How do you hold on to a protein surface whose hydrophobic side chains are scattered over loops and helices, with charges all around them? That was the problem posed by this site on bacterial 6,7-dimethyl-8-ribityllumazine synthase. Covering nonpolar groups is favorable, but burying a charge without a partner is costly.

The target was: MQPVIHQGRLNAEGFRFAIVASRWNDFLTARLLEGALDALERLGADEKAVEIFKVPGSFEIPLMARRCAQTSKWDAVICLGTIIRGQTPHFDYIAGEVTKGIAQAGMETGVPVVYGIITADTLEQAIDRAGVKLGNKGFEAAMSAVELVNLYKVMSDK

We began with this 82-residue minibinder: SLEEEQAKRHEELSDEWLELVDEFLRVQKEGGDREKMKEIVKDMEEVLEDVEELNEESGGKYEDAVSQAERFVRLNRDELGL

The predicted pose of the binder on its target:
């Protein structure tokens, strides 16, 4: 049996992206943002079709992502942030609420809301995940967003 | 140190991988020559093997790099019928 397989291409031309980035751990999140922007550029995104919304911390990401998705101006929302266990006694609560809120924003709006947040036990682990492009969580999140918008277009056009 | 050498190797592999990604995307945009794209994916598989080896040697430090490279290769192999 040979079922039909649908896949999204890695072509960002003609799509609009909102990036929601936390200001907390701004150094590491800036590295994630650099990775995401680099991937979008390589995949053909127009600079004018990408907008960045800075929020105070990772806890504020889900609300802003939901608002971006609700406007219907964006084909996908890319969420970037850093949460490090050794720096907060409430790590599990914050990481869980952020993960849940991002998932809910996508399900409630039907717009891809992509998780690109580093959750790490130590600063050293977080630094490694915000490094060069191969292995950068921001780069990966942008790739996922592009793949999903293309897959959604296949379904939405028919 | 060993750790510094592994980090330098990781950066070299990342650069190689990005060059192949750029070449693949350029060929795809220029008409999608499938045989040329298949050759590029084969080269990407070699980089993936090198990243997997680096990851094993480091005790798993580069799992994100392996996952990211593997995903890109798998996605495009499926599209090209490899």
């Amino acid at each position: 049996m040979q079922p039909v397989i649908h896949q999204g291409r890695l072509n960002a031309e003609g799509f609009r992206f909102a990036i929601v980035a936390s200001r907390w751990n701004d150094f590491l999140t800036a590295r994630l943002l650099e990775g995401a922007l680099d991937a979008l550029e390589r995949l053909g995104a127009d600079e004018k079709a990408v907008e960045i919304f800075k929020v105070p911390g990772s806890f504020e990401i889900p609300l802003m992502a939901r608002r971006c998705a609700q406007t219907s101006k964006w084909d996908a929302v890319i969420c970037l942030g850093t949460i490090i266990r050794g720096q907060t006694p409430h790590f599990d609560y914050i990481a869980g609420e952020v993960t849940k809120g991002i998932a809910q924003a996508g399900m409630e709006t039907g717009v891809p809301v992509v998780y690109g947040i580093i959750t790490a036990d130590t600063l050293e682990q977080a630094i490694d995940r915000a490094g060069v492009k191969l292995g950068n969580k921001g780069f990966e999140a942008a790739m996922s967003a592009v793949e999903l918008v293309n897959l959604y277009k296949v379904m939405s056009d028919k | 140190s060993l750790e510094e050498e592994q980090a330098k190797r990781h950066e070299e592999l990342s650069d190689e991988w990005l060059e192949l990604v750029d070449e693949f995307l350029r060929v795809q945009k220029e008409g999608g020559d499938r045989e040329k794209m298949k050759e590029i994916v084969k080269d990407m598989e070699e980089v993936l093997e090198d990243v997997e080896e680096l990851n094993e040697e480091s005790g798993g430090k580069y799992e994100d790099a392996v996952s990211q490279a593997e995903r890109f290769v798998r996605l495009n192999r499926d599209e090209l019928g490899l």

Every structure and outcome here was computed, and none was measured.

The binder's first helix lay against the target's Val132 to Leu134 loop and reached Arg42 and Glu13. Its third helix ran from that loop, across target Met143 and Glu147, to Gln7, Arg9 and Leu10. Each step mutated the best design so far, which I'll call the reference.

## Step 1: Q68S and N76W

Q68S and N76W, both on helix 3, came out ahead in the prediction and entered the reference. Gln68 had touched target Leu134 and hydrogen-bonded to the Gly135 backbone, which serine hardly reached. But where Asn76 had lacked a steady partner, tryptophan met target Leu10. Binder Asp64 also gained a salt bridge to Lys137, and binder Arg71 added contacts with Met143 and the Glu140 backbone. Either mutation could have been responsible.

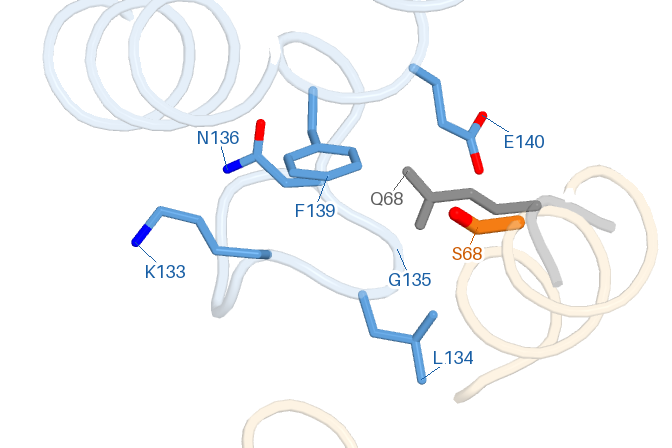
Q68S is shown with the old side chain gray, the new one orange, and target residues, including Leu134, Gly135 and Glu140, blue. These views use one predicted model apiece and draw its polar contacts as dashes; only those that persist from model to model count as bonds in the text.

## Step 2: R71L and D78Q

With R71L and D78Q, predicted affinity was far lower. Arg71 had hydrogen-bonded to target Ser144 and the Glu140 backbone and paired with Glu147, whereas leucine only grazed Met143 and Glu147. Gln78 made fuller contact with target Gln7, so the lost polar network seemed the likelier cause.

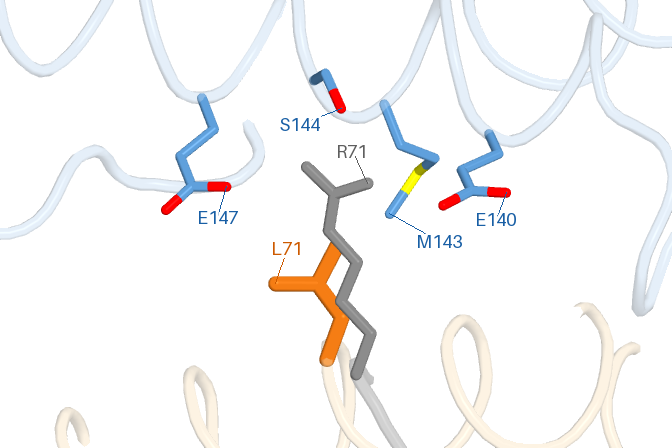
R71L is shown beside target Glu140, Met143, Ser144 and Glu147.

## Step 3: A69K and R71Y

A69K with R71Y was predicted to impair binding severely. The binder could not be placed reliably, leaving no new contacts to interpret. Tyrosine could not supply arginine's charge, and lysine may have been unwelcome where Ala69 had sat near target Leu134.

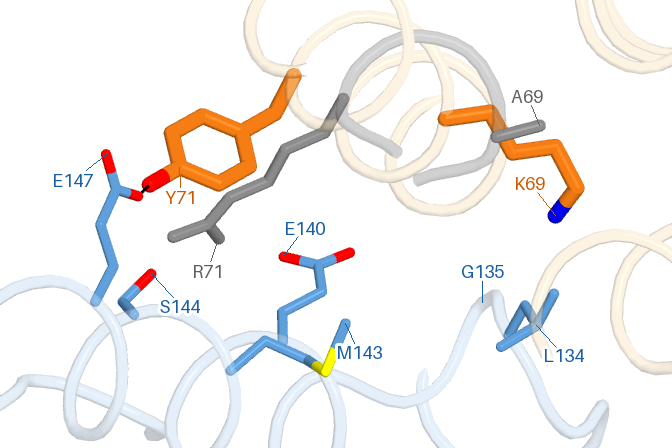
R71Y and A69K appear with target Leu134, Met143, Ser144 and Glu147.

## Step 4: D78Y

D78Y alone left predicted affinity about the same and was not kept. Near the end of helix 3, aspartate had only brushed target Gln7, while tyrosine lay against Ile5 and Gln7. The added contact brought no clear benefit.

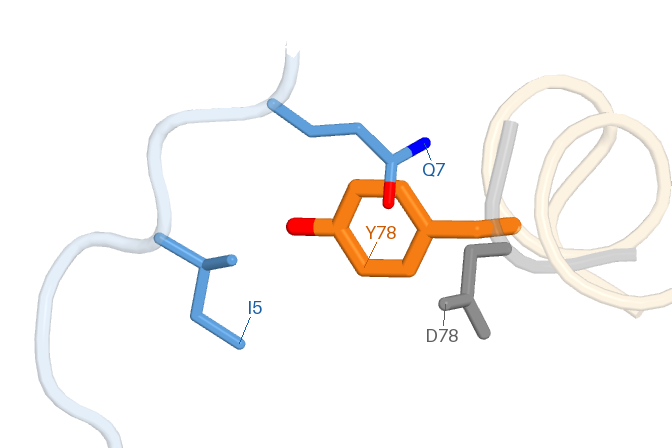
D78Y is shown with target Ile5 and Gln7.

## Step 5: W17M and R71W

The pair W17M and R71W came out far behind in the prediction. The binder shifted: position 17 on helix 1 left target Leu134 for Phe27, Trp71 met target Gln87, and helix 1 lost its hold on Val132. These new contacts apparently made up poorly for the original arrangement.

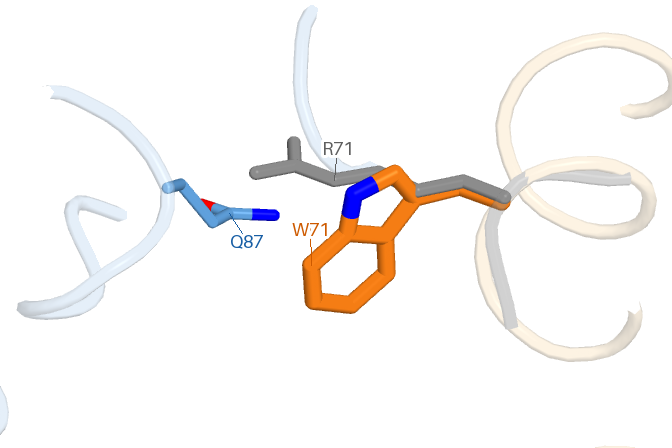
R71W appears with target Gln87, the old binder laid onto the new pose.

## Step 6: E11A and R71M

E11A and R71M together were expected to reduce affinity greatly. Alanine on helix 1 scarcely reached target Val132, which Glu11 had touched. Methionine still lay against target Met143 and Glu147, but without arginine's hydrogen bonds or salt bridge. That suggested length alone was insufficient at 71, although the alanine may have shared the blame.

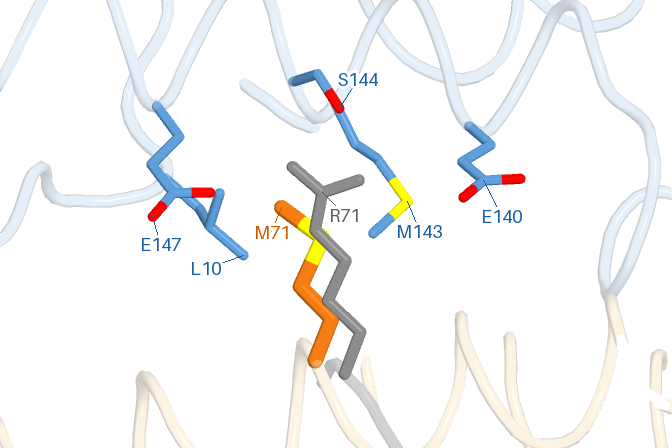
R71M is shown among target Leu10, Glu140, Met143, Ser144 and Glu147.

## Step 7: D22E and D64G

For D22E with D64G, predicted affinity was much lower. Glu22 preserved the salt bridge from helix 1 to target Arg42. Gly64, however, gave up the bridges to target Arg129 and Lys137, and binder Glu11 and Ser14 slipped off Val132. Glycine may have cost helix 3 stability as well as charge.

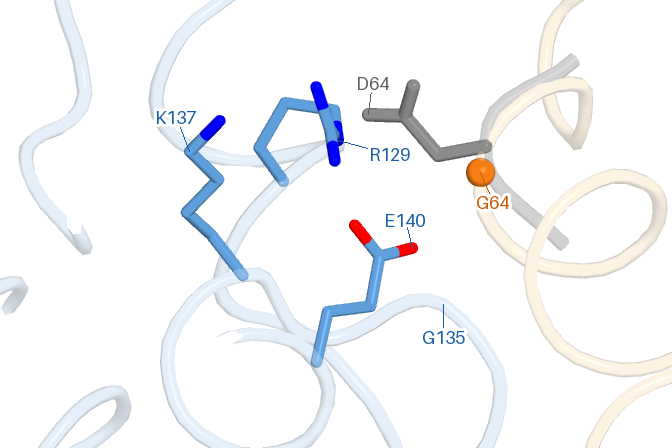
D64G appears with target Arg129, Gly135, Lys137 and Glu140.

## Step 8: H10L and W76F

Combining H10L with W76F was predicted to impair binding. On helix 1, leucine kept histidine's contact with target Val132 but could not hydrogen-bond to the Leu134 backbone. Phe76 still met target Leu10, with a smaller ring. The missing bond, the smaller surface or both may have mattered.

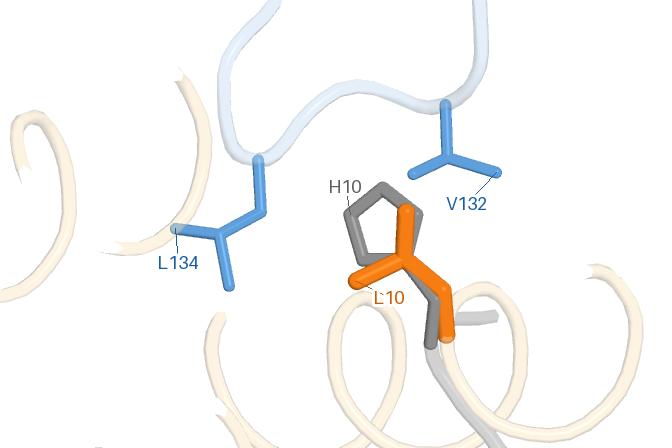
H10L is shown beside target Val132 and Leu134.

## Step 9: D22Y and F72V

D22Y plus F72V fell far behind in the prediction, and no trustworthy complex emerged. In the reference, Asp22 had paired with target Arg42, and Phe72 had covered target Leu10, Phe139 and Met143. Removing the charge while shrinking that hydrophobic cover plausibly weakened the grip of both helices.

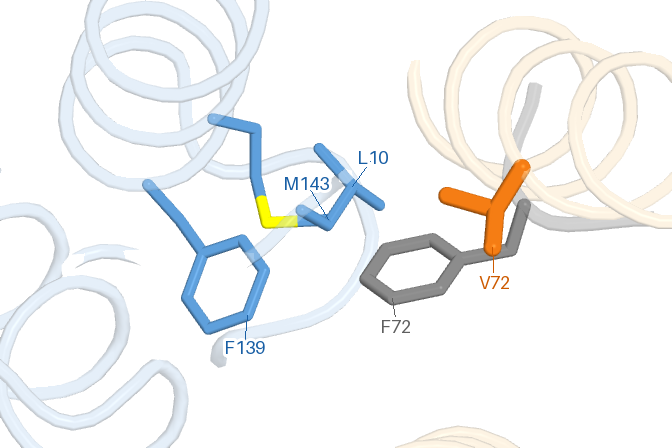
F72V appears with target Leu10, Phe139 and Met143.

## Step 10: A65I

The single mutation A65I was expected to reduce affinity sharply. Isoleucine touched target Leu134, as alanine had, but the neighboring binder Asp64 lost contact with Gly135. I would infer that helix 3 sat too close to the loop here to accept a branched side chain.

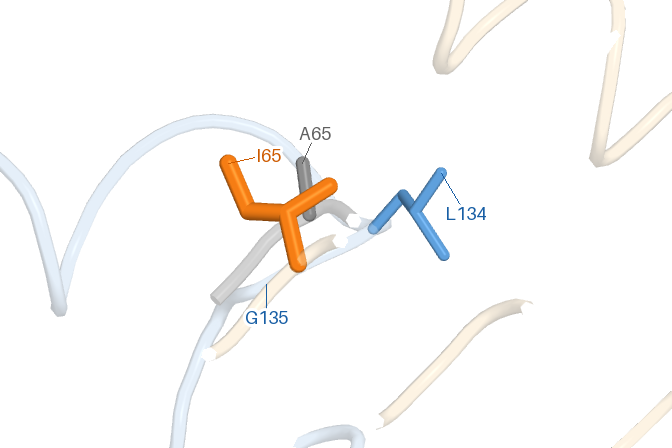
A65I is shown with target Leu134 and Gly135.

## Step 11: L18F and D22T

L18F and D22T, a turn apart on helix 1, gave far lower predicted affinity. Phe18 kept target Arg42 and Phe139 but traded Lys133 for Leu134, and Thr22 replaced the Arg42 salt bridge with a hydrogen bond. Binder His10, Glu11 and Ser14 all lost Val132, perhaps because the helix no longer sat as snugly.

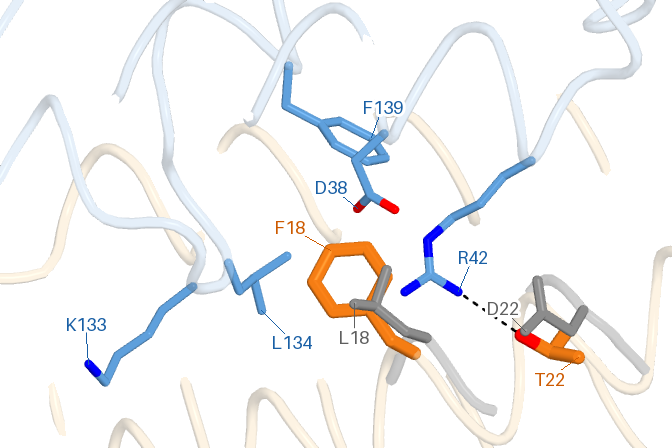
L18F and D22T appear with target Arg42, Lys133, Leu134 and Phe139.

## Step 12: S14L and L75H

Next came S14L with L75H, which was predicted to impair binding greatly and yielded no dependable placement. Ser14 had hydrogen-bonded to the target's Leu134 backbone, and Leu75 had rested against target Leu10 and Glu147. Putting bulk at the first position and polarity at the second could have spoiled either fit.

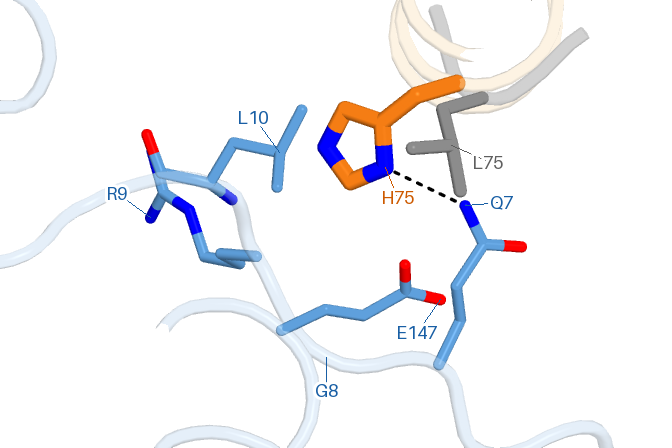
L75H is shown among target Gln7, Arg9, Leu10 and Glu147.

## Step 13: W17V

On its own, W17V came out behind in the prediction. Valine still touched target Leu134, but binder Ser14 lost Val132 and its hydrogen bond to the loop. New contacts, including a salt bridge from binder Asp15 to target Lys133, evidently did not compensate. Valine may have been too small to support the local fit.

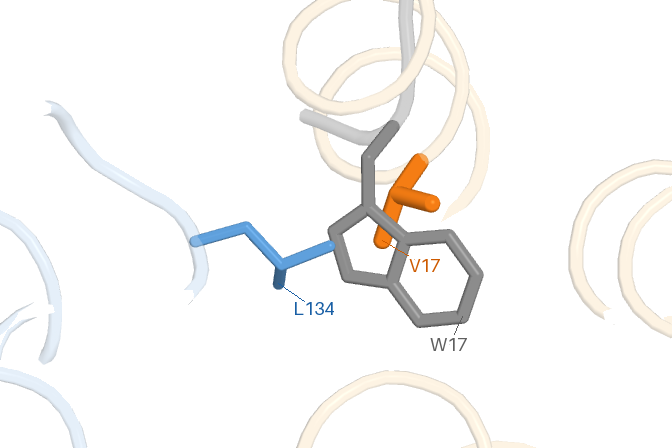
W17V appears beside target Leu134.

## Step 14: S14D

S14D made no appreciable difference to predicted affinity, so serine stayed. Aspartate kept the hydrogen bond to the target's Leu134 backbone, bonded to that of Lys133 too, and touched more of the loop. Binder Glu11 lost Val132, however, and the cost of stripping water from a carboxylate may also have offset the gains.

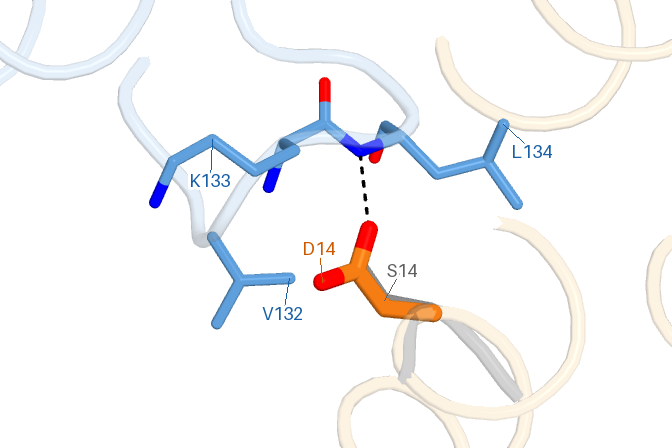
S14D is shown with target Val132, Lys133 and Leu134.

## Step 15: W17F

W17F was expected to enhance affinity and joined the reference. Like tryptophan, phenylalanine lay against target Leu134. Binder Ser68 now met that leucine too, while Ser14 lost target Val132 and Leu75 lost target Glu147. These contacts did not clearly explain the gain. Given the result with valine, a medium-sized ring may simply have fitted best.

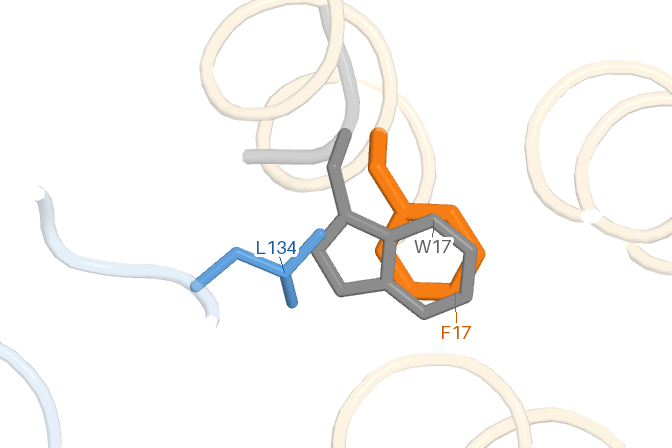
W17F appears beside target Leu134.

## Step 16: D64E and E79N

With D64E and E79N, at opposite ends of helix 3, predicted affinity was lower. Glu64 kept the salt bridge to target Lys137 but not Arg129. Asn79 lost the bridge to target Arg9, and the backbone of binder Leu75 lost its hydrogen bond to Gln7. Both the presence and the placement of charge may have counted.

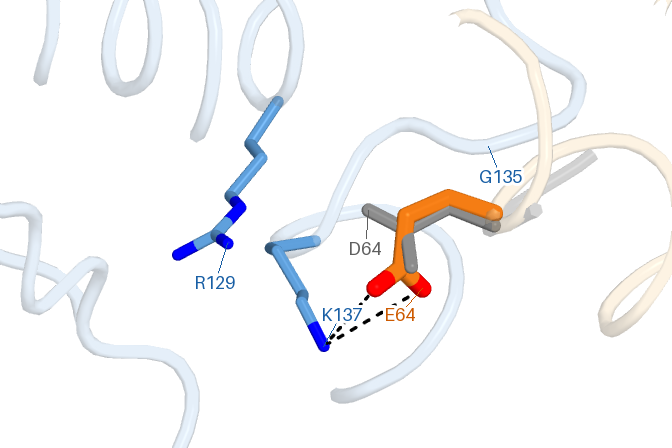
D64E is shown with target Arg129, Gly135 and Lys137.

## Step 17: L18W

L18W landed far behind in the prediction. Tryptophan touched the same target residues as leucine had, Arg42, Lys133 and Phe139, so the contacts offered no explanation. Crowding was a possibility, consistent with the earlier variant containing Phe18.

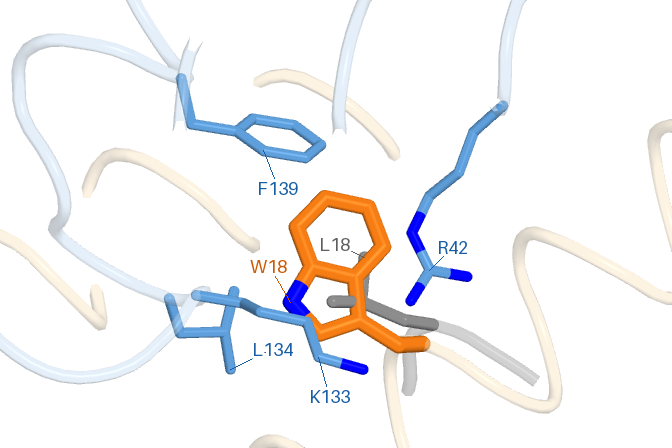
L18W appears among target Arg42, Lys133, Leu134 and Phe139.

## Step 18: K29Y

Further along helix 1, K29Y was predicted to impair binding. Lysine had formed a salt bridge with target Glu13, which the neutral tyrosine only skimmed. That charge pair therefore seemed to contribute.

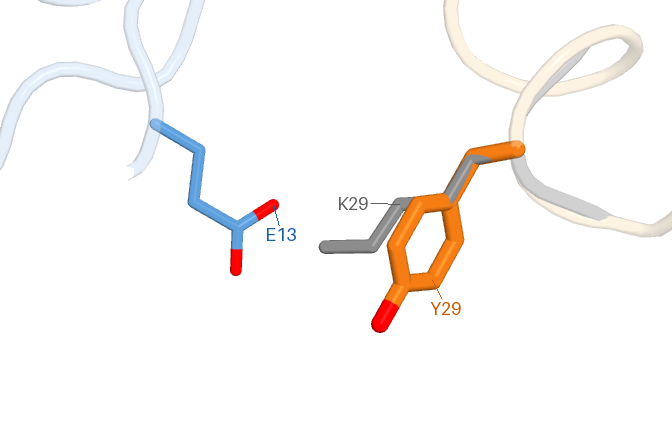
K29Y is shown beside target Glu13.

## Step 19: S68M and D78Y

S68M with D78Y gave higher predicted affinity, and both were kept. Ser68 had touched target Leu134 and hydrogen-bonded to Glu140; methionine instead stretched across Leu134, Gly135, Phe139 and Met143. Tyr78 again met target Ile5 and Gln7, while binder Arg71 lost its bonds to Glu140. Since D78Y alone had been neutral, methionine's hydrophobic reach was the likelier cause, though that comparison involved an earlier reference.

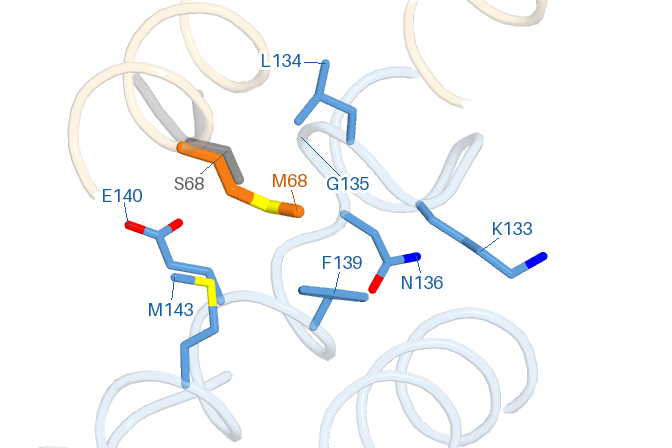
S68M appears with target residues including Leu134, Gly135, Phe139 and Met143.

## What this target wanted

The best design carried W17F, Q68M (by way of serine), N76W and D78Y. It came out far ahead of the start in the prediction, with a confidently modelled interface.

Its sequence was: SLEEEQAKRHEELSDEFLELVDEFLRVQKEGGDREKMKEIVKDMEEVLEDVEELNEESGGKYEDAVSMAERFVRLWRYELGL

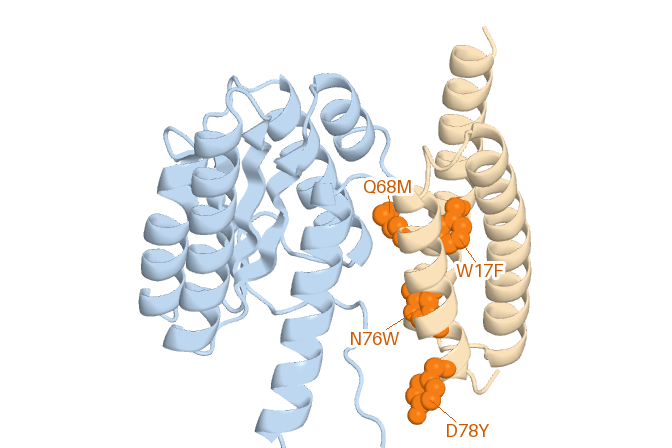
The final complex is shown with the target pale blue, the binder pale orange, and side chains that differ from the start as orange spheres.

So what should you take away? The predictions favored a hydrophobic center made of well-sized side chains. Binder Phe17, Ala65 and Met68 surrounded target Leu134, and Leu18 met Phe139. Binder Phe72 spanned target Leu10, Phe139 and Met143, with Leu75 and Trp76 also covering Leu10. Single mutations argued for phenylalanine over tryptophan or valine at 17, and strongly against tryptophan at 18 or isoleucine at 65.

Around that center, the predictions favored complementary charges: binder Asp22 for target Arg42, Lys29 for Glu13, Asp64 for Arg129 and Lys137, Arg71 for Glu147, and Glu79 for Arg9. Binder His10 and Ser14 supplied hydrogen bonds to the target loop's backbone. Every variant lacking Arg71 came out far behind, although each carried another mutation, and among these charges only Lys29 was tested alone.

On this computed evidence, the things to avoid were extra bulk in close quarters and the removal of paired charges. Added contact alone, as with Asp14 or Tyr78, was not enough to raise predicted affinity.